# Fitting a nanobody to a beta-ketoacyl synthase-like protein

A glutamate sits on a helix of the target, offering a negative charge and several ways to accept a hydrogen bond. The same site includes a tryptophan on a strand and a proline on another helix. The target is a beta-ketoacyl synthase-like N-terminal domain-containing protein from Neisseriaceae, possibly just one domain of it, and the binder is a 117-residue nanobody.

Target sequence: MHFRLMNWSMASTHLVSPQHWYDWAHGSINPNTLPEIKPELSFLPALQRRRLSLSARLMFQAAYETVGEMRCPTVFVSHDGEINRSFELWQTLLRDGDVSPTSFGLSVHNALVGQWSMLRGDTHENTALAAQQDGWELAIMEAVALLHENAEQVLVVAADEPLRQPEIMANRAPFAYAVAALLARGGDWQLSRQSYLQDNGDYFGALNWVKNMILNRNSFTQFYQNSAWRWQCIR

Starting nanobody: QWQLVESGGGLVQAGGSLRLSCTASGFTVSGKYMGWYRQTAGNEREWVAFIRISGFTTYADSVKGRFTISRDNAKNTVYLQMNSLKPEDTAVYYCAAYSNGFVDTSWGQGTPVTVSS

Here is the predicted structure of the unmutated complex.
Amino acid sequence: MHFRLMNWSMASTHLVSPQHWYDWAHGSINPNTLPEIKPELSFLPALQRRRLSLSARLMFQAAYETVGEMRCPTVFVSHDGEINRSFELWQTLLRDGDVSPTSFGLSVHNALVGQWSMLRGDTHENTALAAQQDGWELAIMEAVALLHENAEQVLVVAADEPLRQPEIMANRAPFAYAVAALLARGGDWQLSRQSYLQDNGDYFGALNWVKNMILNRNSFTQFYQNSAWRWQCIR
Amino acid sequence: QWQLVESGGGLVQAGGSLRLSCTASGFTVSGKYMGWYRQTAGNEREWVAFIRISGFTTYADSVKGRFTISRDNAKNTVYLQMNSLKPEDTAVYYCAAYSNGFVDTSWGQGTPVTVSS
Repeated sequence: MHFRLMNWSMASTHLVSPQHWYDWAHGSINPNTLPEIKPELSFLPALQRRRLSLSARLMFQAAYETVGEMRCPTVFVSHDGEINRSFELWQTLLRDGDVSPTSFGLSVHNALVGQWSMLRGDTHENTALAAQQDGWELAIMEAVALLHENAEQVLVVAADEPLRQPEIMANRAPFAYAVAALLARGGDWQLSRQSYLQDNGDYFGALNWVKNMILNRNSFTQFYQNSAWRWQCIR
Repeated sequence: QWQLVESGGGLVQAGGSLRLSCTASGFTVSGKYMGWYRQTAGNEREWVAFIRISGFTTYADSVKGRFTISRDNAKNTVYLQMNSLKPEDTAVYYCAAYSNGFVDTSWGQGTPVTVSS
């Protein structure tokens, strides 16, 4: 599939400057040696900011810094059903009327690849993580479908964070982050799914995509437990 | 197209103050990550200050507490207020604008600052 990447942004509690992100992408800094700084969401009323989880704060910051006040359909994706929490919270903010719909002109669409069974946690832990690992690319695929229906632009927002419990899930984010990307029809990027069975053991998802983008890679493959996605900039 | 024009550089005594300005054309400063860098001869550009679209600011350790980045959206201008200047602050200062997660950077031509002892 083809799309135009109009703009994108990222947010983190540990990587707060361009130099931090650059150094992290080159392996020159350990984010966990940096102080944790929560996002300031000064574009939201203070009472609403208090209600937000860390993932929601990061998502809203990345989304706002990508689209500002522009309204567009939005696809949210997060690890382990953070989608449901973020969507519920977003709906509550819009319903209460404290944040104008024009400030966050957002909509959420269902994930395409059976994420419902994964979000419920009905299966063993490894199966749930594997199906959620490529949520970034699945959300982009959903966004491209919306662009071909009637949308002029679609926002995709992904977030993840480390587990705080002693129970460890492999392939979780090494630090809390969100990424937002604004997509349009046509453009420079081609994304295709490939069959793949290699397990790299590293974190996969939107944060690894950010790393490839900062490293200025025009062609790369995102590897997941049971899929792979080829990213190629065609100019 | 995108242009950034720095001004306000010059010669100043140690302990003095200076305000640099960066006026943008072709885009709005409120819609971009904005920053200041500095460069001495024979060295790479050093990051100095950064302002996010949300207005959050960060500073290099060497200037923290002395320098303040700000913007005036009505004038489409970013400022660097430099106080308690030291000879080590002598450099050419560059304004920067970022898009696409810091991958795309636009630079001004630079404004020289000399701090004499």

Every structure and effect described here comes from a computer prediction, not a measurement. Numbering runs sequentially along each chain, without an antibody scheme. Each design is made from the best one so far, called the baseline.

At the start, the nanobody's CDR1 and CDR2 loops meet that glutamate, target Glu65. Its CDR3 loop hydrogen-bonds to the strand carrying target Trp8 and rests against target Pro18.

## 1. p.Arg52Lys and p.Ile53Asn

Both edits fall in CDR2. Binder Arg52 forms a salt bridge with target Glu65 and a hydrogen bond to the backbone of target Met10, while binder Ile53 leans on the same glutamate. Predicted binding after the two edits is weaker, so the baseline stands.

Lys52 still touches the glutamate but makes neither polar contact, and binder Tyr33 loses its hydrogen bond there. Asn53 adds bonds to target Glu65 and touches target Tyr64. Lysine may be unable to span two partners as arginine's broad guanidinium group does, although either edit could be responsible.

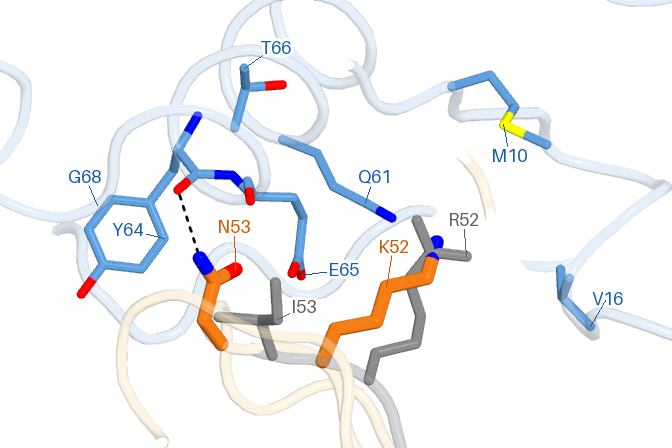
The p.Arg52Lys and p.Ile53Asn edits, with old side chains in gray, new ones in orange, and target residues including Met10, Tyr64 and Glu65 in blue. Only one of the repeated predictions is pictured each time, with dashes for its possible hydrogen bonds; a bond that most other predictions lack is treated as absent in the text.

## 2. p.Ser54Arg and p.Tyr98Phe

Ser54 in CDR2 hydrogen-bonds to target Ser42 and Glu65, and Tyr98 in CDR3 lies against target Pro18. Between this variant and the baseline, the predicted binding advantage goes to the baseline by a wide margin.

The variant cannot be placed reliably on the target, so its contacts are unknown. Replacing a small serine with a long, charged arginine is more drastic than removing tyrosine's hydroxyl, which makes crowding at position 54 a plausible but unproven cause.

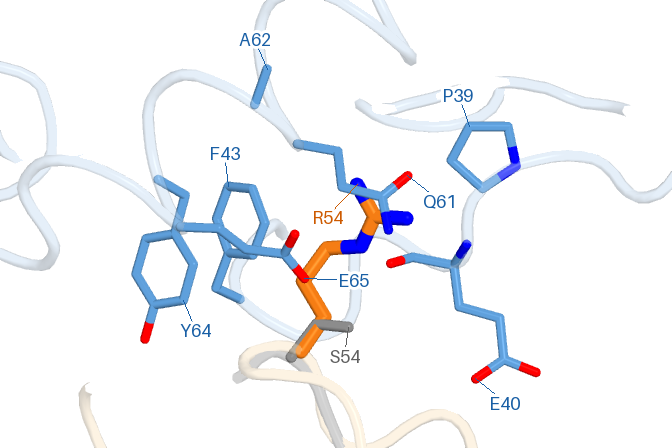
The p.Ser54Arg edit, overlaid on the earlier design's pose, near target Glu40, Phe43, Tyr64 and Glu65.

## 3. p.Ser54Thr

This edit adds a methyl group to binder Ser54, whose backbone bonds to target Ser42 and Glu65 and whose hydroxyl also reaches that glutamate. Under p.Ser54Thr, the interface is predicted to become stronger, and this design becomes the baseline.

Thr54 keeps the bond to target Ser42 and trades the others for packing against target Glu40, Phe43 and Glu65. Binder Arg52 also gains a hydrogen bond to the backbone of target Val16. The methyl probably fills a small space, and the closer fit seems worth more than the lost bonds.

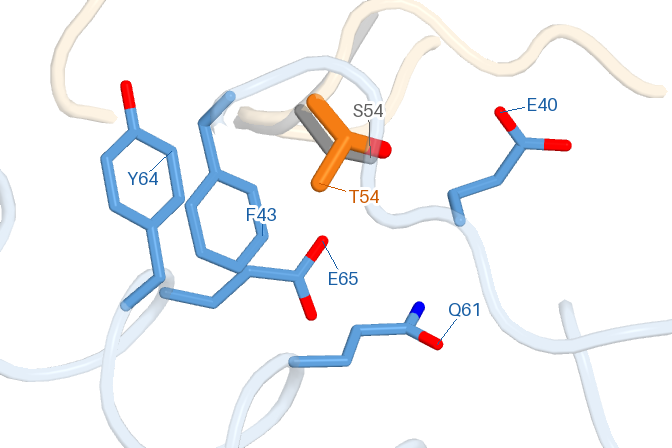
The p.Ser54Thr edit beside target Glu40, Phe43 and Glu65.

## 4. p.Ile53Arg

Binder Ile53 rests on target Glu65, so this edit puts a positive charge beside a negative one. The resulting nanobody is expected to bind less avidly than the baseline, and the edit is dropped.

Arg53 hydrogen-bonds to the backbone of target Glu65 and Thr66 but forms no salt bridge. Elsewhere, binder Tyr33 loses a bond to target Ser9, and binder Phe50 leaves target Ser17. The new bonds may not repay the cost of stripping water from a flexible, charged side chain.

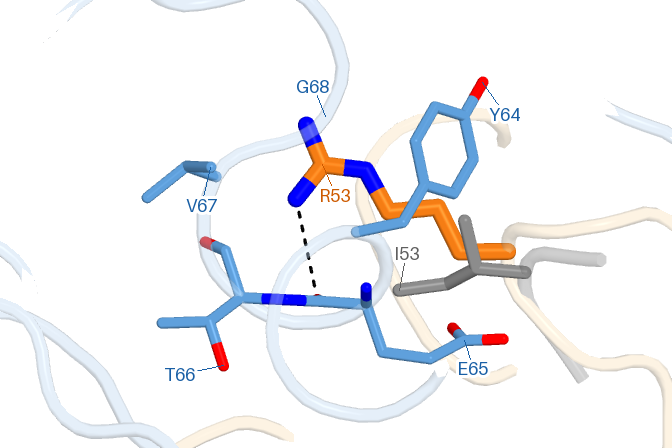
The p.Ile53Arg edit beside target Tyr64, Glu65 and Thr66.

## 5. p.Ile53Arg and p.Thr54Ser

Here the same arginine comes with a return to serine. In the baseline, binder Ile53 and Thr54 both touch target Glu65, and the threonine also meets target Glu40, Ser42 and Phe43. Set against that baseline, the variant is predicted to bind more weakly, and neither edit is kept.

Both new residues hydrogen-bond to target Glu65, but binder Tyr33 loses its bond to it. Binder Arg52 loses its salt bridge and its bond to target Val16. New partners for the glutamate appear to displace the existing ones.

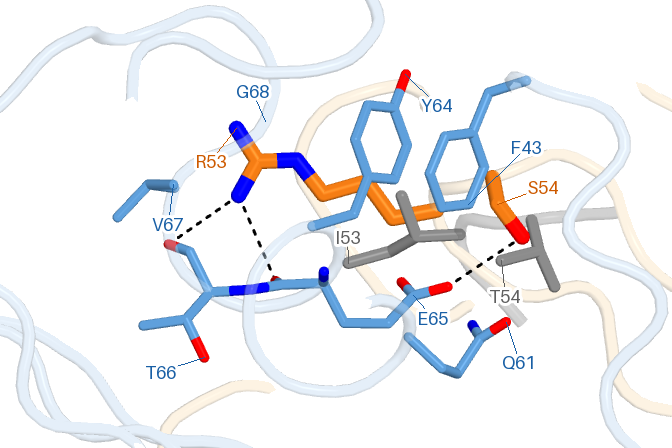
The p.Ile53Arg and p.Thr54Ser edits with target Phe43, Tyr64, Glu65 and Thr66.

## 6. p.Ile53Phe

This edit swaps binder Ile53, which lies on target Glu65, for a larger, aromatic hydrophobe. Computed binding after p.Ile53Phe is much weaker, so isoleucine stays.

Phe53 touches target Tyr64 and Glu65, while binder Tyr33 loses its bond to target Ser9. These modest changes do not explain so large a drop. Taken with the arginine result, it suggests that the position prefers isoleucine's compact, branched shape.

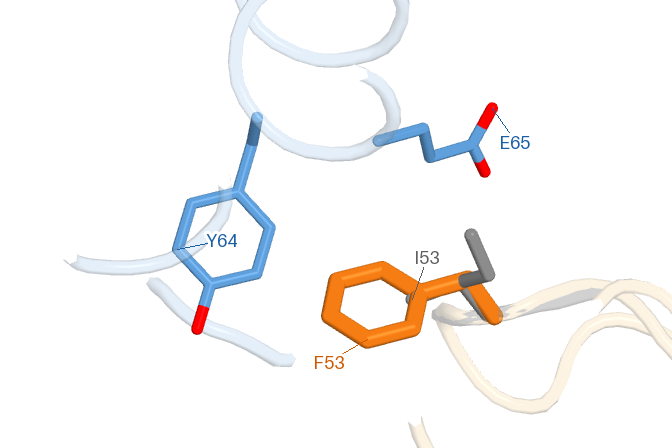
The p.Ile53Phe edit next to target Tyr64 and Glu65.

## 7. p.Phe56Asn

Phe56 in CDR2 spreads its ring across target Val16, Ile37 and Glu40, all in loops, and the edit substitutes a small amide. In modelled binding, the baseline has the advantage over p.Phe56Asn and is retained.

Asn56 only grazes target Glu40. Binder Thr54 gains a bond to target Glu65, but binder Arg52 loses its bond to target Val16. Asparagine is probably too short and polar to cover the hydrophobic patch formed by the valine and isoleucine.

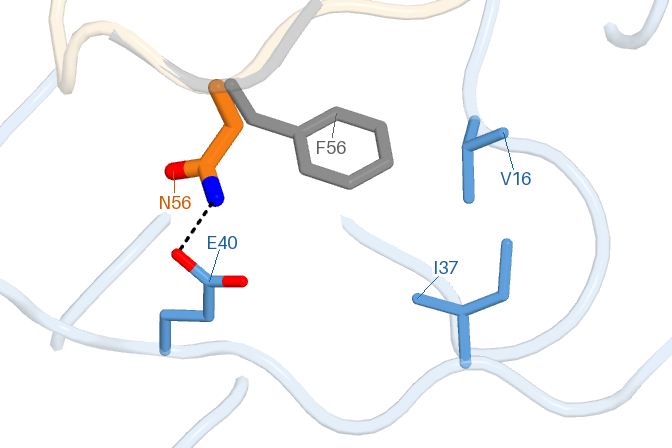
The p.Phe56Asn edit with target Val16, Ile37 and Glu40.

## 8. p.Gly101Tyr

Gly101 in CDR3 makes a backbone-to-backbone hydrogen bond with target Trp8. With tyrosine in its place, the modelled interface becomes far weaker, and the baseline is unchanged.

Tyr101 reaches target Met10, but the backbone pairing disappears, as does the bond from binder Asn100 to target Asn7. Contacts shift in CDR2 as well. Glycine, having no side chain, likely lets the loop lie close against the target strand.

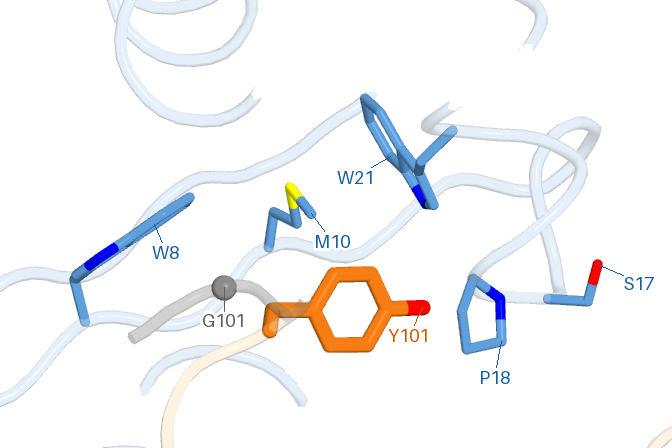
The p.Gly101Tyr edit among target Trp8, Met10, Pro18 and Trp21.

## 9. p.Arg52Phe and p.Ile53Arg

Together these edits move the positive charge one place along CDR2. Binder Arg52 links target Glu65 with the backbone of target Met10 and Val16, and binder Ile53 touches the glutamate. By prediction, this nanobody should bind far less avidly than the baseline, so it is set aside.

Phe52 merely rests on target Glu65. Arg53 bonds to the backbone of target Glu65 and Thr66 without restoring the salt bridge. Losing the Arg52 network probably adds to the penalty seen with p.Ile53Arg alone, suggesting that the exact placement of the charge matters.

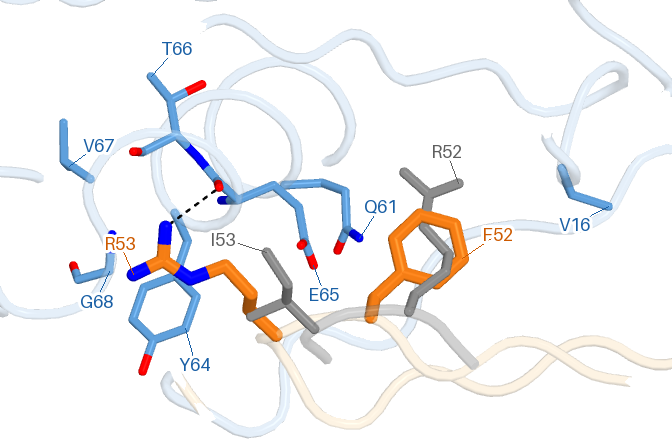
The p.Arg52Phe and p.Ile53Arg edits near target Val16, Tyr64, Glu65 and Thr66.

## 10. p.Phe102Arg

Phe102 in CDR3 nestles against target Met10, Pro18 and Trp21. Compared with the baseline, the arginine variant is computed to bind much more weakly, and phenylalanine is kept.

No dependable arrangement of the complex emerges, leaving no new contacts to inspect. The old neighbours are all largely nonpolar, so a reasonable inference is that they suit an aromatic ring and offer little to offset a buried charge.

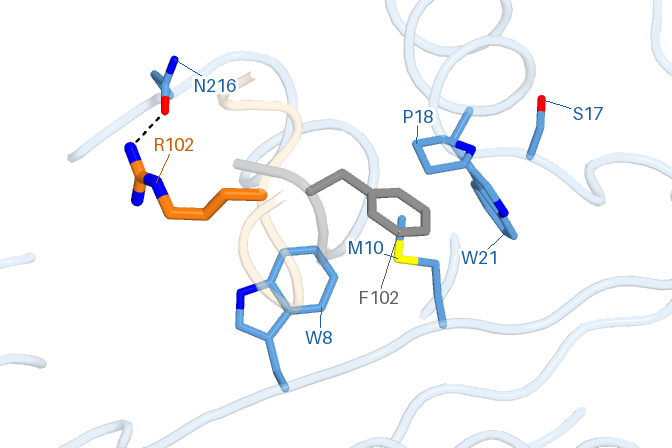
The p.Phe102Arg edit with target Met10, Pro18 and Trp21.

## 11. p.Tyr98Met and p.Val103Gln

In CDR3, Tyr98 touches target Pro18 and Val103 touches target Trp8. Predicted binding after this pair of edits is stronger, and both enter the baseline.

Met98 maintains the proline contact, Gln103 brushes target Trp8, Met213 and Ile214, and binder Arg52 regains packing against target Glu65. The contacts do not clearly account for the gain. More flexible side chains may help the loop settle, but neither edit can be credited alone.

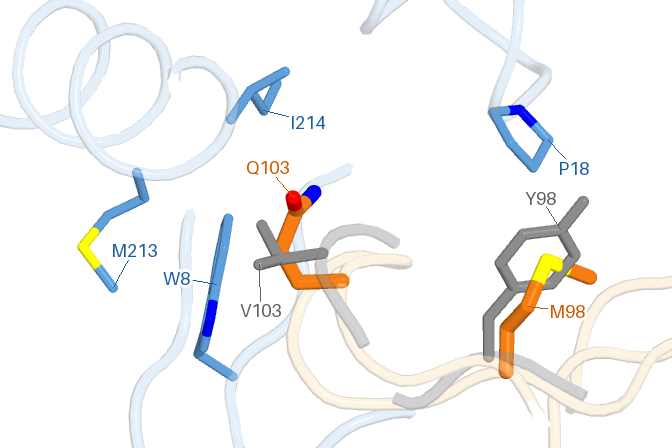
The p.Tyr98Met and p.Val103Gln edits with target Trp8, Pro18, Met213 and Ile214.

## 12. p.Tyr33His

Tyr33 in CDR1 lies against target Glu65 and hydrogen-bonds to both it and target Ser9. For predicted binding, p.Tyr33His versus the baseline is roughly a tie, and tyrosine remains.

His33 preserves the packing but makes neither hydrogen bond. Those bonds apparently add little net benefit, perhaps because water can satisfy the same groups about as well.

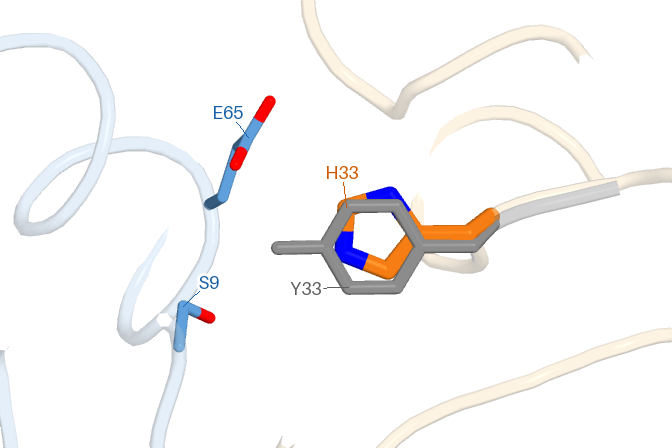
The p.Tyr33His edit beside target Ser9 and Glu65.

## 13. p.Phe50Val

Phe50 in CDR2 contacts target Ser17 and Pro18, and valine is a considerably smaller hydrophobe. Under p.Phe50Val, the interface is expected to strengthen, and the edit is carried forward.

Val50 retains only the proline contact. However, Trp47 in the binder's framework now reaches that proline too, while binder Asn100 gains a hydrogen bond to target Trp8 and binder Gln103 settles against it. Removing bulk may let the surrounding residues sit closer to the target.

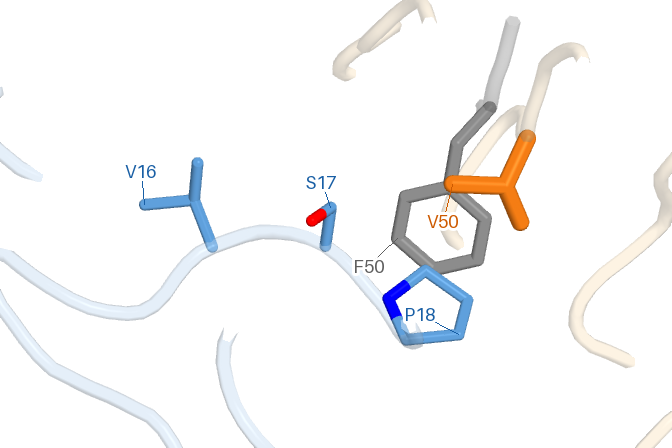
The p.Phe50Val edit near target Val16, Ser17 and Pro18.

## 14. p.Thr54Arg and p.Asn100Val

Binder Thr54 bonds to target Ser42 and touches target Phe43 and Glu65. In CDR3, Asn100 hydrogen-bonds to target Asn7 and Trp8. With both replaced, the nanobody is expected to bind much less avidly than the baseline, and the edits are discarded.

The variant's position on the target is too uncertain to assign contacts. Arginine may crowd a space suited to threonine, and valine has no side-chain amide to offer the strand. As in design 2, Arg54 arrives with another edit, so its own effect is unresolved.

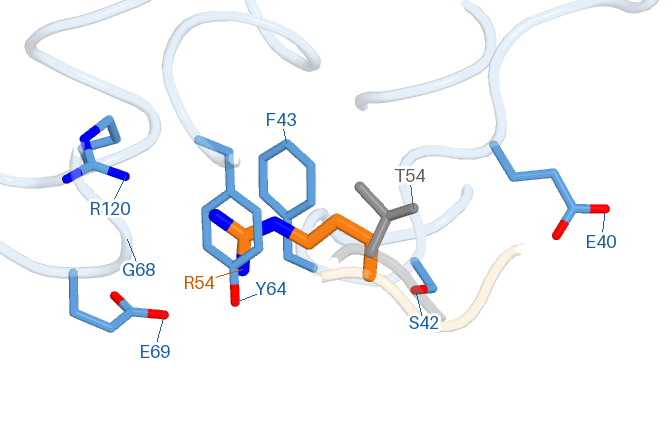
The p.Thr54Arg edit, overlaid on the earlier design's pose, near target Glu40, Ser42, Phe43 and Tyr64.

## 15. p.Gln103Tyr

Binder Gln103 lies against target Trp8 and Ile214, and this edit puts a rigid ring there. Relative to the baseline, the variant is predicted to bind far more weakly, so glutamine stays.

Tyr103 keeps contact with target Ile214 and bonds to the backbone of target Pro18. It no longer rests on target Trp8, however, and the backbone of binder Asn100 loses its bond to that tryptophan. The ring may pull CDR3 out of its favored alignment with the strand.

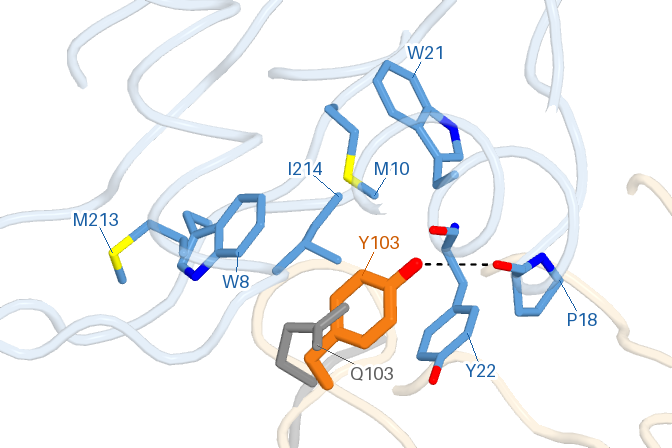
The p.Gln103Tyr edit among target Trp8, Pro18 and Ile214.

## 16. p.Gly101Thr

Binder Gly101, whose backbone pairs with that of target Trp8, receives a small, branched side chain. Under p.Gly101Thr, the computed interface becomes much weaker, and glycine is retained.

Thr101 touches the tryptophan but loses the backbone bond, and contacts rearrange in CDR1, CDR2 and the framework. Since threonine and tyrosine both break this pairing, the loop probably depends on glycine's small size or its unusual backbone freedom.

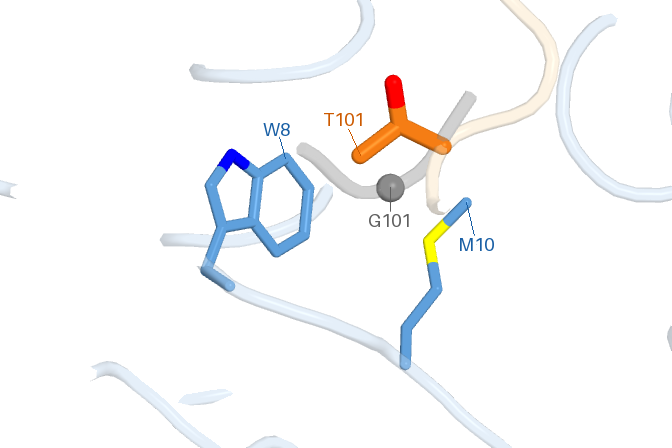
The p.Gly101Thr edit beside target Trp8 and Met10.

## The final nanobody and what the target wants

Design 13 is the best overall, carrying p.Phe50Val, p.Ser54Thr, p.Tyr98Met and p.Val103Gln. Its predicted binding is far better than that of the starting nanobody, and its interface is modelled with confidence.

Final nanobody: QWQLVESGGGLVQAGGSLRLSCTASGFTVSGKYMGWYRQTAGNEREWVAVIRITGFTTYADSVKGRFTISRDNAKNTVYLQMNSLKPEDTAVYYCAAMSNGFQDTSWGQGTPVTVSS

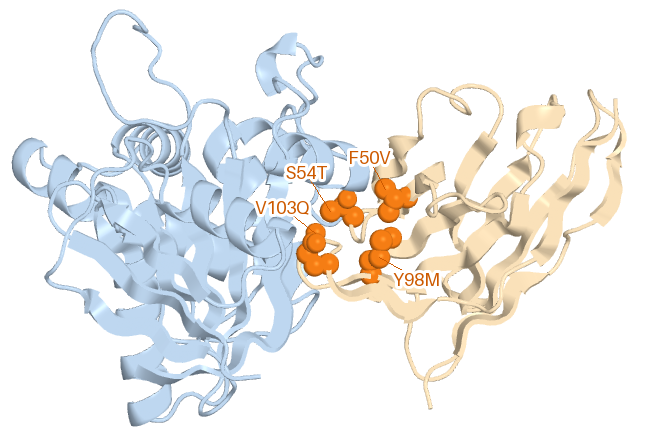
The whole final complex, with the target in pale blue, the binder in pale orange, and side chains that differ from the start as orange spheres.

Around target Glu65, the predictions favor a binder with arginine at 52, linking the glutamate to the target backbone, followed by compact, branched isoleucine and threonine at 53 and 54. Binder position 33 accepts tyrosine or histidine. Along the strand bearing target Trp8, they favor glycine at binder position 101, with the hydrogen bonds of neighbouring Asn100 intact.

The target's nonpolar patches appear to want phenylalanine at binder positions 56 and 102, whereas the smaller valine is preferred at 50, beside target Pro18. Binder Met98 and Gln103 are supported as a pair.

The predictions disfavor larger side chains at binder positions 53 and 101, tyrosine at 103, and polar replacements for the rings at 56 and 102. Arginine at 54 is also suspect, though never tested alone. Overall, they favor a closer fit that preserves the salt bridge and strand pairing over new hydrogen bonds gained at their expense.